Interviewer: How does a small protein grip a surface where exposed strand backbone and greasy side chains sit among polar and charged groups? That is the problem posed by our target, a pentapeptide repeat-containing protein from Enterobacteriaceae, and we begin with a 77-residue minibinder.

Target: MARNKKSKNAFSYNNRDVASRNFINKNFNKTHSYHSNFFQSKFTNTSFIGASLKWCNFTGSLFQSSLLRGVLFRGGSLRHVVFKECIINACDLDRCKTEGLMIDKCYIVREGANKSLI

Starting binder: QNYYSIFVDIEDTDDPLDMIKQPYKAVIKMLKEGKNPYGISEKELKEAIKTLKKLLRNFGEQDGELEEVLKLIKEDE

Computed backbone of the complex, before any changes:
Amino acid sequence: MARNKKSKNAFSYNNRDVASRNFINKNFNKTHSYHSNFFQSKFTNTSFIGASLKWCNFTGSLFQSSLLRGVLFRGGSLRHVVFKECIINACDLDRCKTEGLMIDKCYIVREGANKSLI
Amino acid sequence: QNYYSIFVDIEDTDDPLDMIKQPYKAVIKMLKEGKNPYGISEKELKEAIKTLKKLLRNFGEQDGELEEVLKLIKEDE
């Protein structure tokens, strides 16, 4: 099976419609994906260390059992997003829409000198 | 709104397993030494350990290092 519109890295999309996708066991560390639509997508057992996901639409998405360190969500939508059983550290939610954002059984890890809150 | 803040000095890393191992070891130390600087109950620390073990197993299997992860987990029992 040849690769579909999903690139070598699931988050290497810019200005793409990637709604309703189920990403399992992915490593998207340091991925850059801007202005992309991940509406109602599910991310399970997936790593996002250092990922830049600015201006992306994650409305209604679920992040489950995933690692989010230094993720830049800036300017995007986290409306009705659920983070469940995730490790979250130093993520940037500046200018994000966050209505209905839920965090369930997540562990927010803070570095000593530079702290960020979700 | 059910989350836990665990203040851990961690080294910068691109390795998913290392990202989990650092807070895991810190929580184990908190439980064993009885120090609770963040006001986290013993029950919550034990739940955190359970979740962190699940993450270690999942990412260990994904990275081909499950035996190493299981050895680490067993050492704390």
């Amino acid at each position: 099976m040849a690769r579909n519109k999903k690139s070598k890295n699931a988050f290497s999309y810019n200005n793409r419609d990637v709604a309703s996708r189920n990403f399992i066991n992915k490593n998207f560390n340091k991925t850059h994906s801007y202005h992309s639509n991940f509406f109602q997508s599910k991310f399970t057992n997936t790593s996002f260390i250092g990922a830049s996901l600015k201006w992306c639409n994650f409305t209604g998405s679920l992040f489950q059992s995933s690692l989010l360190r230094g993720v830049l969500f800036r300017g995007g939508s986290l409306r009705h997003v659920v983070f469940k059983e995730c490790i979250i550290n130093a993520c940037d939610l500046d200018r994000c829409k966050t209505e209905g954002l839920m965090i369930d059984k997540c562990y927010i890890v803070r570095e000593g000198a530079n702290k960020s809150l979700i | 709104q059910n989350y836990y803040s665990i203040f851990v000095d961690i080294e910068d890393t691109d390795d998913p397993l290392d990202m989990i191992k650092q807070p895991y070891k810190a929580v184990i130390k908190m439980l064993k030494e009885g120090k609770n600087p963040y006001g986290i109950s013993e029950k919550e620390l034990k739940e955190a350990i359970k979740t962190l073990k699940k993450l270690l197993r999942n990412f260990g299997e994904q990275d081909g290092e499950l035996e190493e992860v299981l050895k680490l987990i067993k050492e704390d029992e």

Designer: Every structure and binding effect here is computed, not measured. In the starting model, the binder's N-terminal stretch pairs with target backbone around C106 and I108. Binder M19 and I20, in the first helix, cover target L67 and I87, while the second helix runs past target Y107, E85, S65 and N45.

Interviewer: Does E11K+D12Y+L55Y+F59I retain, exceed or fall short of the binding of the parent, our best design so far?

Designer: It falls far short in the prediction, with no reliable placement on the target. In the parent, binder E11 grazes target R69 and D12 forms a salt bridge with it. Binder L55 rests on target S65 and I87, and F59 on N45, T46 and L67. Removing two acids near an arginine while reshaping two hydrophobic contacts could hurt in several ways.

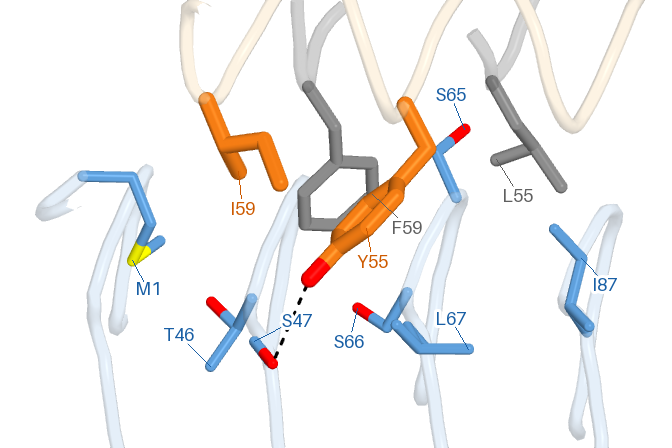
L55Y and F59I near target T46, S65, L67 and I87, with old side chains gray, new ones orange and target residues blue. Each close-up shows one of several predicted models, with close polar atoms joined by dashes; the text goes by what most predictions agree on, which may be fewer bonds.

Interviewer: Does T51L sacrifice binding strength?

Designer: No, predicted strength improves, and this variant becomes the parent. Binder T51, in the second helix, touches target E85 and Y107 and hydrogen-bonds to the tyrosine. Leucine gives up that bond but keeps both neighbours. Its larger nonpolar surface or greater preference for helices may more than compensate.

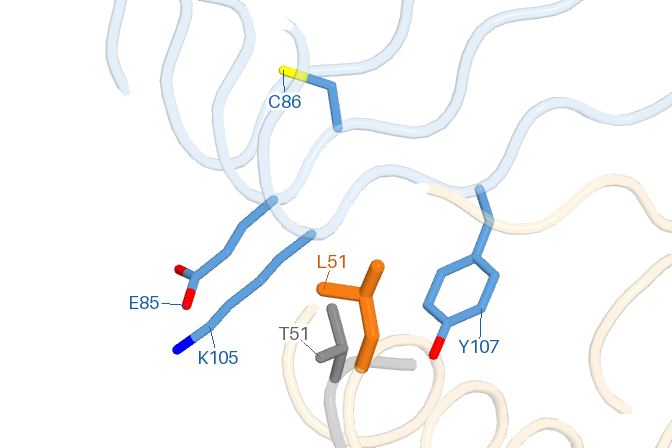
T51L beside target E85 and Y107.

Interviewer: Is P16F+I20V+L55Q worse at binding than the parent?

Designer: Yes, it is predicted to be much worse, and its position is uncertain. Binder P16, in the first helix, normally meets target S47, while I20 and L55 share target I87. Shortening one of that pair and making the other polar plausibly weakens the hydrophobic patch, though the bulky phenylalanine could also contribute.

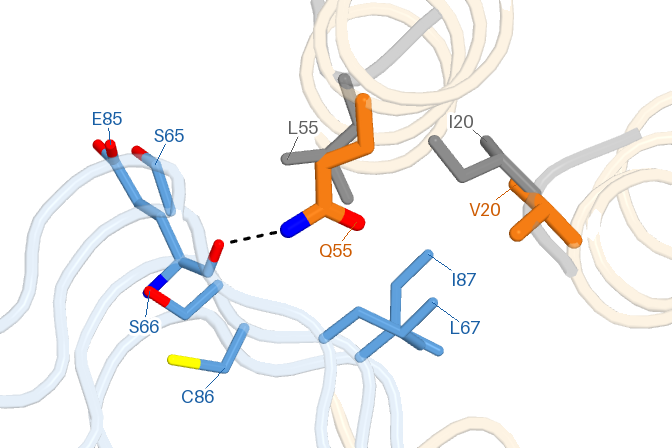
L55Q and I20V around target S65, L67 and I87.

Interviewer: Would N2Q+Y3T+A48G+L55A be preferred over the parent?

Designer: No, the model strongly favors the parent and cannot place this variant with confidence. In the parent, binder N2 makes backbone bonds to target I103 and K105, Y3 lies against I103, C106 and I108, and A48 meets Y107. Three side chains shrink, including L55, so lost surface is a reasonable suspect.

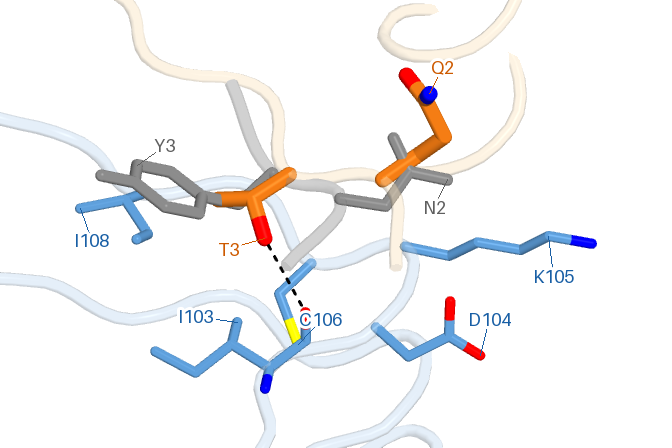
Y3T and N2Q near target I103, K105, C106 and I108.

Interviewer: Can F7D+I10T+E44R+Q62M be regarded as beneficial?

Designer: No, it is predicted to be highly detrimental, leaving no dependable complex. The parent's strand sets F7 against target R110 and I10 against V109. Its E44 skims target Y107, and Q62 hydrogen-bonds to N45. Aspartate might seem suited to an arginine, but it forms strands poorly and lacks the ring's broad surface. No single edit can be blamed here.

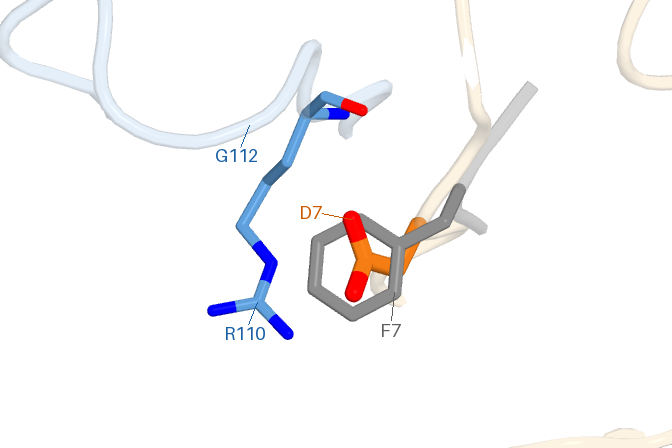
F7D beside target R110 and G112.

Interviewer: Will the target be bound less tightly after L55M?

Designer: Yes, less tightly, according to the model. Methionine keeps target I87 but trades S65 for L67, and binder Q62 loses its hydrogen bond to target N45. Both side chains are hydrophobic, so I infer that leucine's compact, branched shape fits better than a flexible chain.

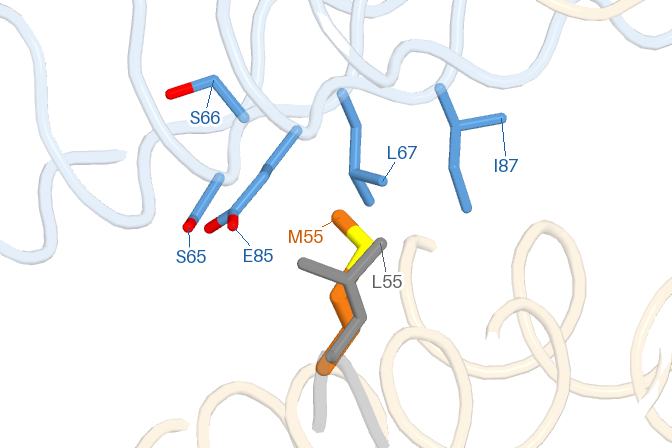
L55M among target S65, L67 and I87.

Interviewer: How does S5N+L55M+D63N compare with the parent?

Designer: Its predicted binding falls short. Binder N5 hydrogen-bonds to target R110 just as serine does, and position 63 has no steady contact either way. M55 now reaches target S65, L67 and I87, yet the bond from binder Q62 to target N45 disappears again. The result fits the cost of L55M alone.

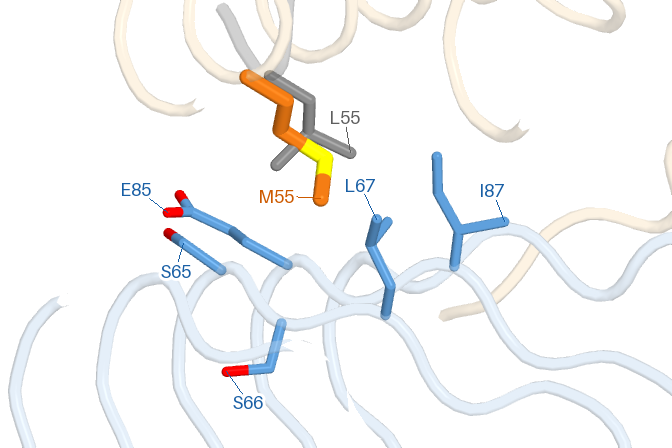
L55M with target S65, L67, E85 and I87.

Interviewer: Is any strength sacrificed with Y3F+V8M+I10K?

Designer: Yes, predicted strength drops. Binder F3 keeps only target I108 of the tyrosine's neighbours. M8 touches target V109 but lacks valine's backbone bond to R110, and K10 leaves V109 and merely brushes E111. Binder E11 gains a backbone bond to target R69, but D12 loses its salt bridge there. Valine and isoleucine both favor strands, so replacing them may loosen the pairing.

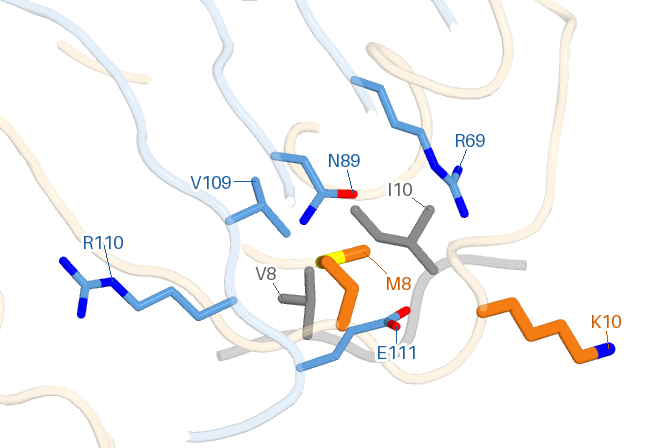
V8M and I10K near target V109, R110 and E111.

Interviewer: Is D15H+P16A+F59E a poorer binder than the parent?

Designer: Yes, far poorer in the prediction, with no trustworthy binding position. The parent's D15 only grazes target I49, and P16 sits against S47. Glutamate at 59 would put a charge where an aromatic ring covers target T46 and L67. That looks costly, although the edit is not isolated.

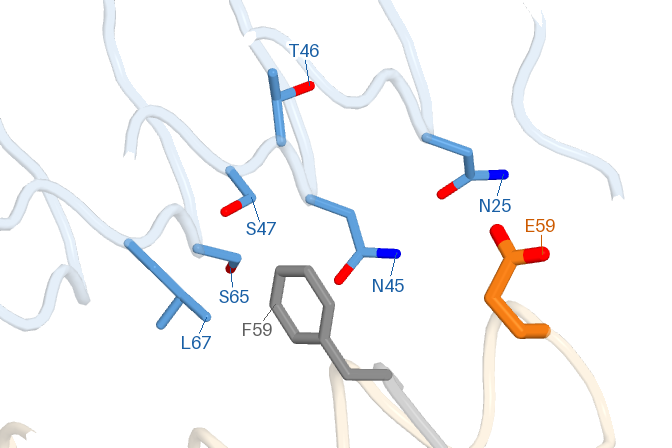
F59E, laid onto the parent's pose, near target N45, T46 and L67.

Interviewer: Would you prefer Y4D to the parent?

Designer: No, the parent is expected to bind better. Binder Y4 makes backbone bonds to target C106 and I108 and lays its ring against Y107. Aspartate is left with only faint contact, and backbone bonds from binder N2 and V8 go too. Binder L52 picks up target Y107, apparently without compensating. The ring may help hold the neighbouring backbone in place.

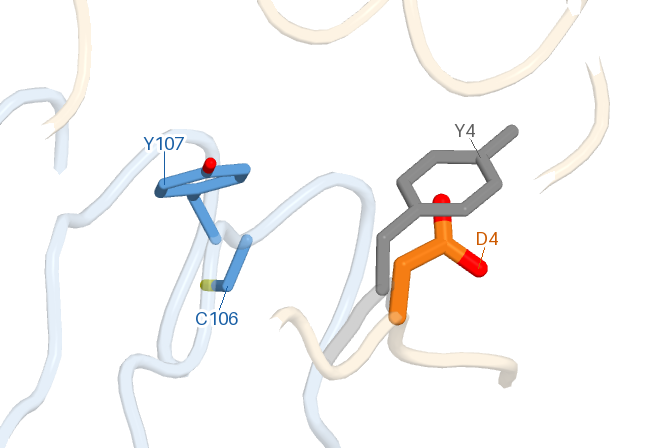
Y4D beside target C106 and Y107.

Interviewer: Does E44D+A48P+L55Y benefit engagement of the target?

Designer: No, the computed effect is severely detrimental, and the binder finds no convincing position. The parent's E44 is peripheral, but A48 touches target Y107 and bonds to it through the backbone. Proline could distort the helix there, and tyrosine could crowd the space that binder L55 fills against target S65 and I87.

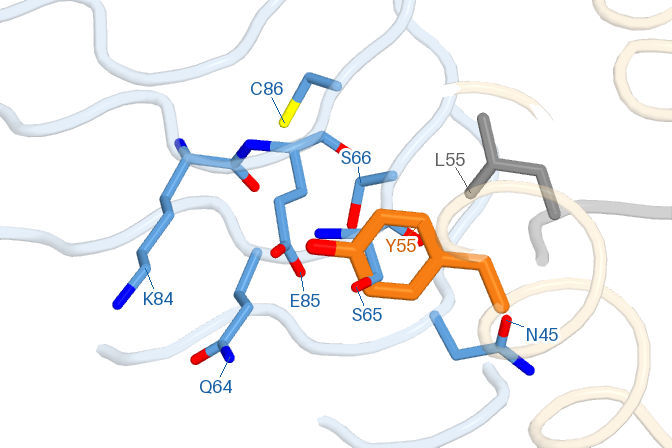
L55Y, laid onto the parent's pose, near target S65, S66 and E85.

Interviewer: Is the target held less tightly after S5N+A48G+Q62K?

Designer: No, more tightly in the prediction, so this becomes the parent. Binder N5 preserves the bond to target R110. G48 loses alanine's side-chain contact with target Y107 but keeps the backbone bond, and K62 stays against N25 without bonding to N45. Binder I6 gains target V109 and L52 gains Y107, while E47 loses its backbone bond to Y107. Glycine may let the helix settle differently, but the credit belongs to the set.

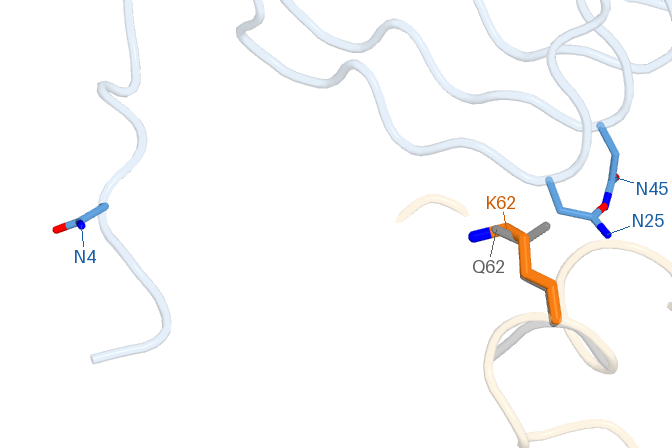
Q62K near target N25 and N45.

Interviewer: Does F59M retain, exceed or fall short of the parent's binding?

Designer: It is predicted to fall far short. Binder F59 spans target N45, T46 and L67, whereas methionine reaches only L67. This lone edit suggests that hydrophobicity is not enough here, and that a broad, flat ring is needed to cover both the loop and the strand beside it.

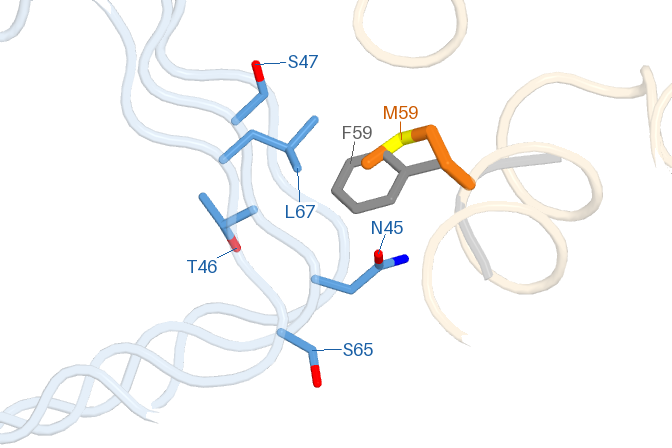
F59M near target N45, T46 and L67.

Interviewer: Does L55M cost binding strength in this parent?

Designer: Yes, the predicted loss is large. Methionine keeps target S65 and I87 and adds L67, while binder I6 loses target V109. The local contacts don't explain so large a drop. This parent already lacks the bond from position 62 to target N45, so shape or flexibility is a likelier common cause of methionine's losses.

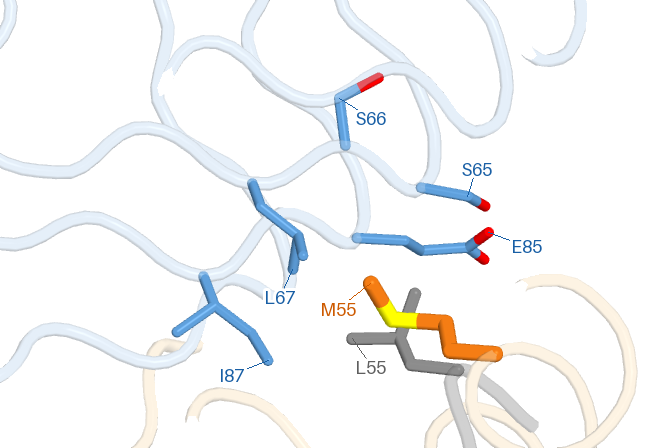
L55M against target S65, L67 and I87.

Interviewer: Is V8D+E11Q+K54Y+F59Q worse than the parent?

Designer: Yes, it is predicted to be far worse, with no reliable arrangement to inspect. The parent's V8 pairs with the backbone of target R110, E11 skims R69, and K54 forms a salt bridge with E85. The variant puts an acid in the strand, removes that bridge and gives up the ring at 59. Any of these could matter.

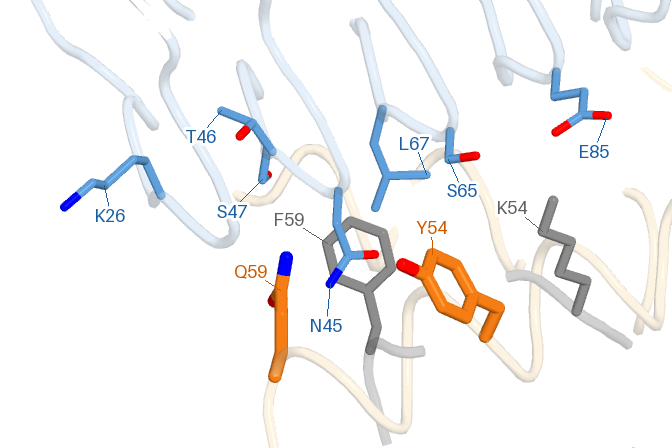
F59Q and K54Y, laid onto the parent's pose, near target N45, T46, L67 and E85.

Interviewer: Would D12E+M19L+L51N+K62Q be preferred over the parent?

Designer: Yes, it is predicted to bind better, and it becomes the parent. Binder E12 gives up the salt bridge to target R69. L19 keeps target I49 and R69 but leaves L67 and I87, and N51 keeps E85 but leaves Y107. The restored Q62 hydrogen-bonds to target N25 and the backbone of N45, which suits an amide.

The whole binder also shifts. Its Y3 moves onto target D104, and Y4 makes backbone bonds to D104 and K105. The new alignment and polar bonds may outweigh the lost contacts, but no edit is isolated.

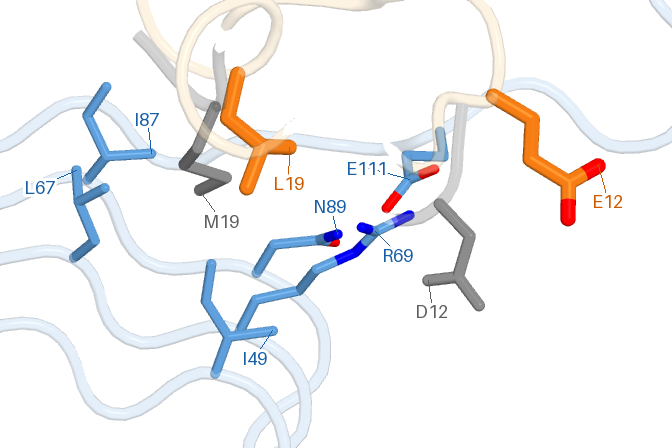
M19L and D12E near target I49, R69, I87 and E111.

Interviewer: Can D9E be regarded as beneficial?

Designer: No, it is predicted to be about neutral, and the parent stays. Binder D9, in the strand, forms a salt bridge with target R110, which the longer glutamate only grazes. Binder L19 also swaps target I49 for I87. The bridge may add little, as is common for charge pairs exposed to water.

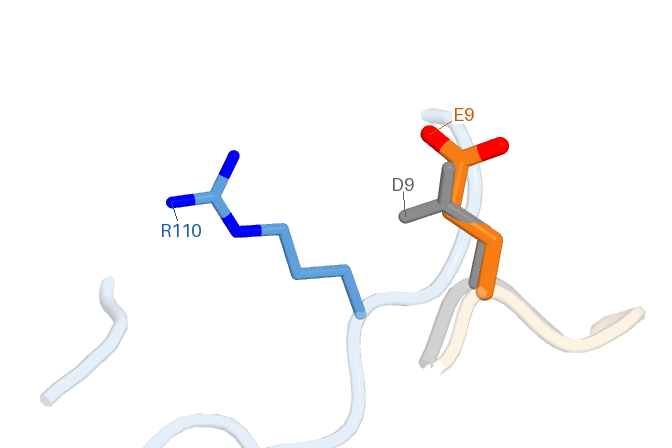
D9E beside target R110.

Interviewer: Which design comes out best overall?

Designer: The one carrying S5N+D12E+M19L+A48G+T51N relative to the start. It is predicted to bind far better than the starting design, and its interface is modelled with confidence.

Final binder: QNYYNIFVDIEETDDPLDLIKQPYKAVIKMLKEGKNPYGISEKELKEGIKNLKKLLRNFGEQDGELEEVLKLIKEDE

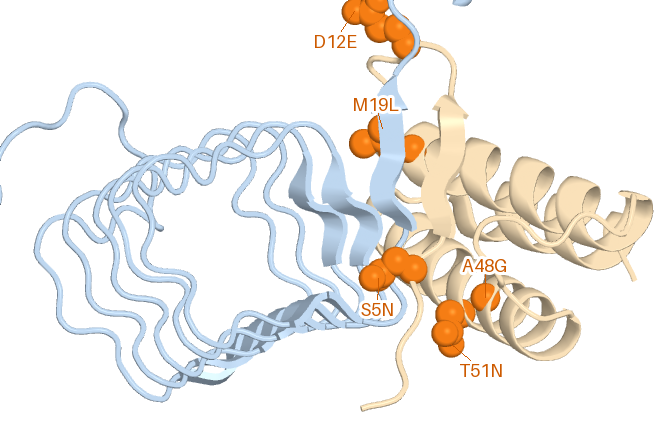
The whole final complex, with the target pale blue, the binder pale orange and side chains that differ from the start as orange spheres.

Interviewer: What does this target want from a binder?

Designer: The predictions favor a strand paired with the target backbone from K105 to G112. Binder Y4 and N5 secure one end, followed by strand-forming I6, V8 and I10, with F7 against target I108. They also favor hydrophobic cover over target L67 and I87, supplied by binder I20, a branched leucine at 55 and an aromatic ring at 59. The lone edits make the clearest case for keeping Y4, L55 and F59.

Around that core, the best model has glycine at binder 48 by target Y107 and glutamine at 62 by N25 and N45, though both are supported only in combination. Binder 51 accommodates leucine or asparagine in different settings, and the salt bridges from 9 and 12 appear dispensable. The predictions argue against aspartate at 4 and methionine at 55 or 59 and, less directly, against charges replacing the strand's hydrophobic residues or proline at 48.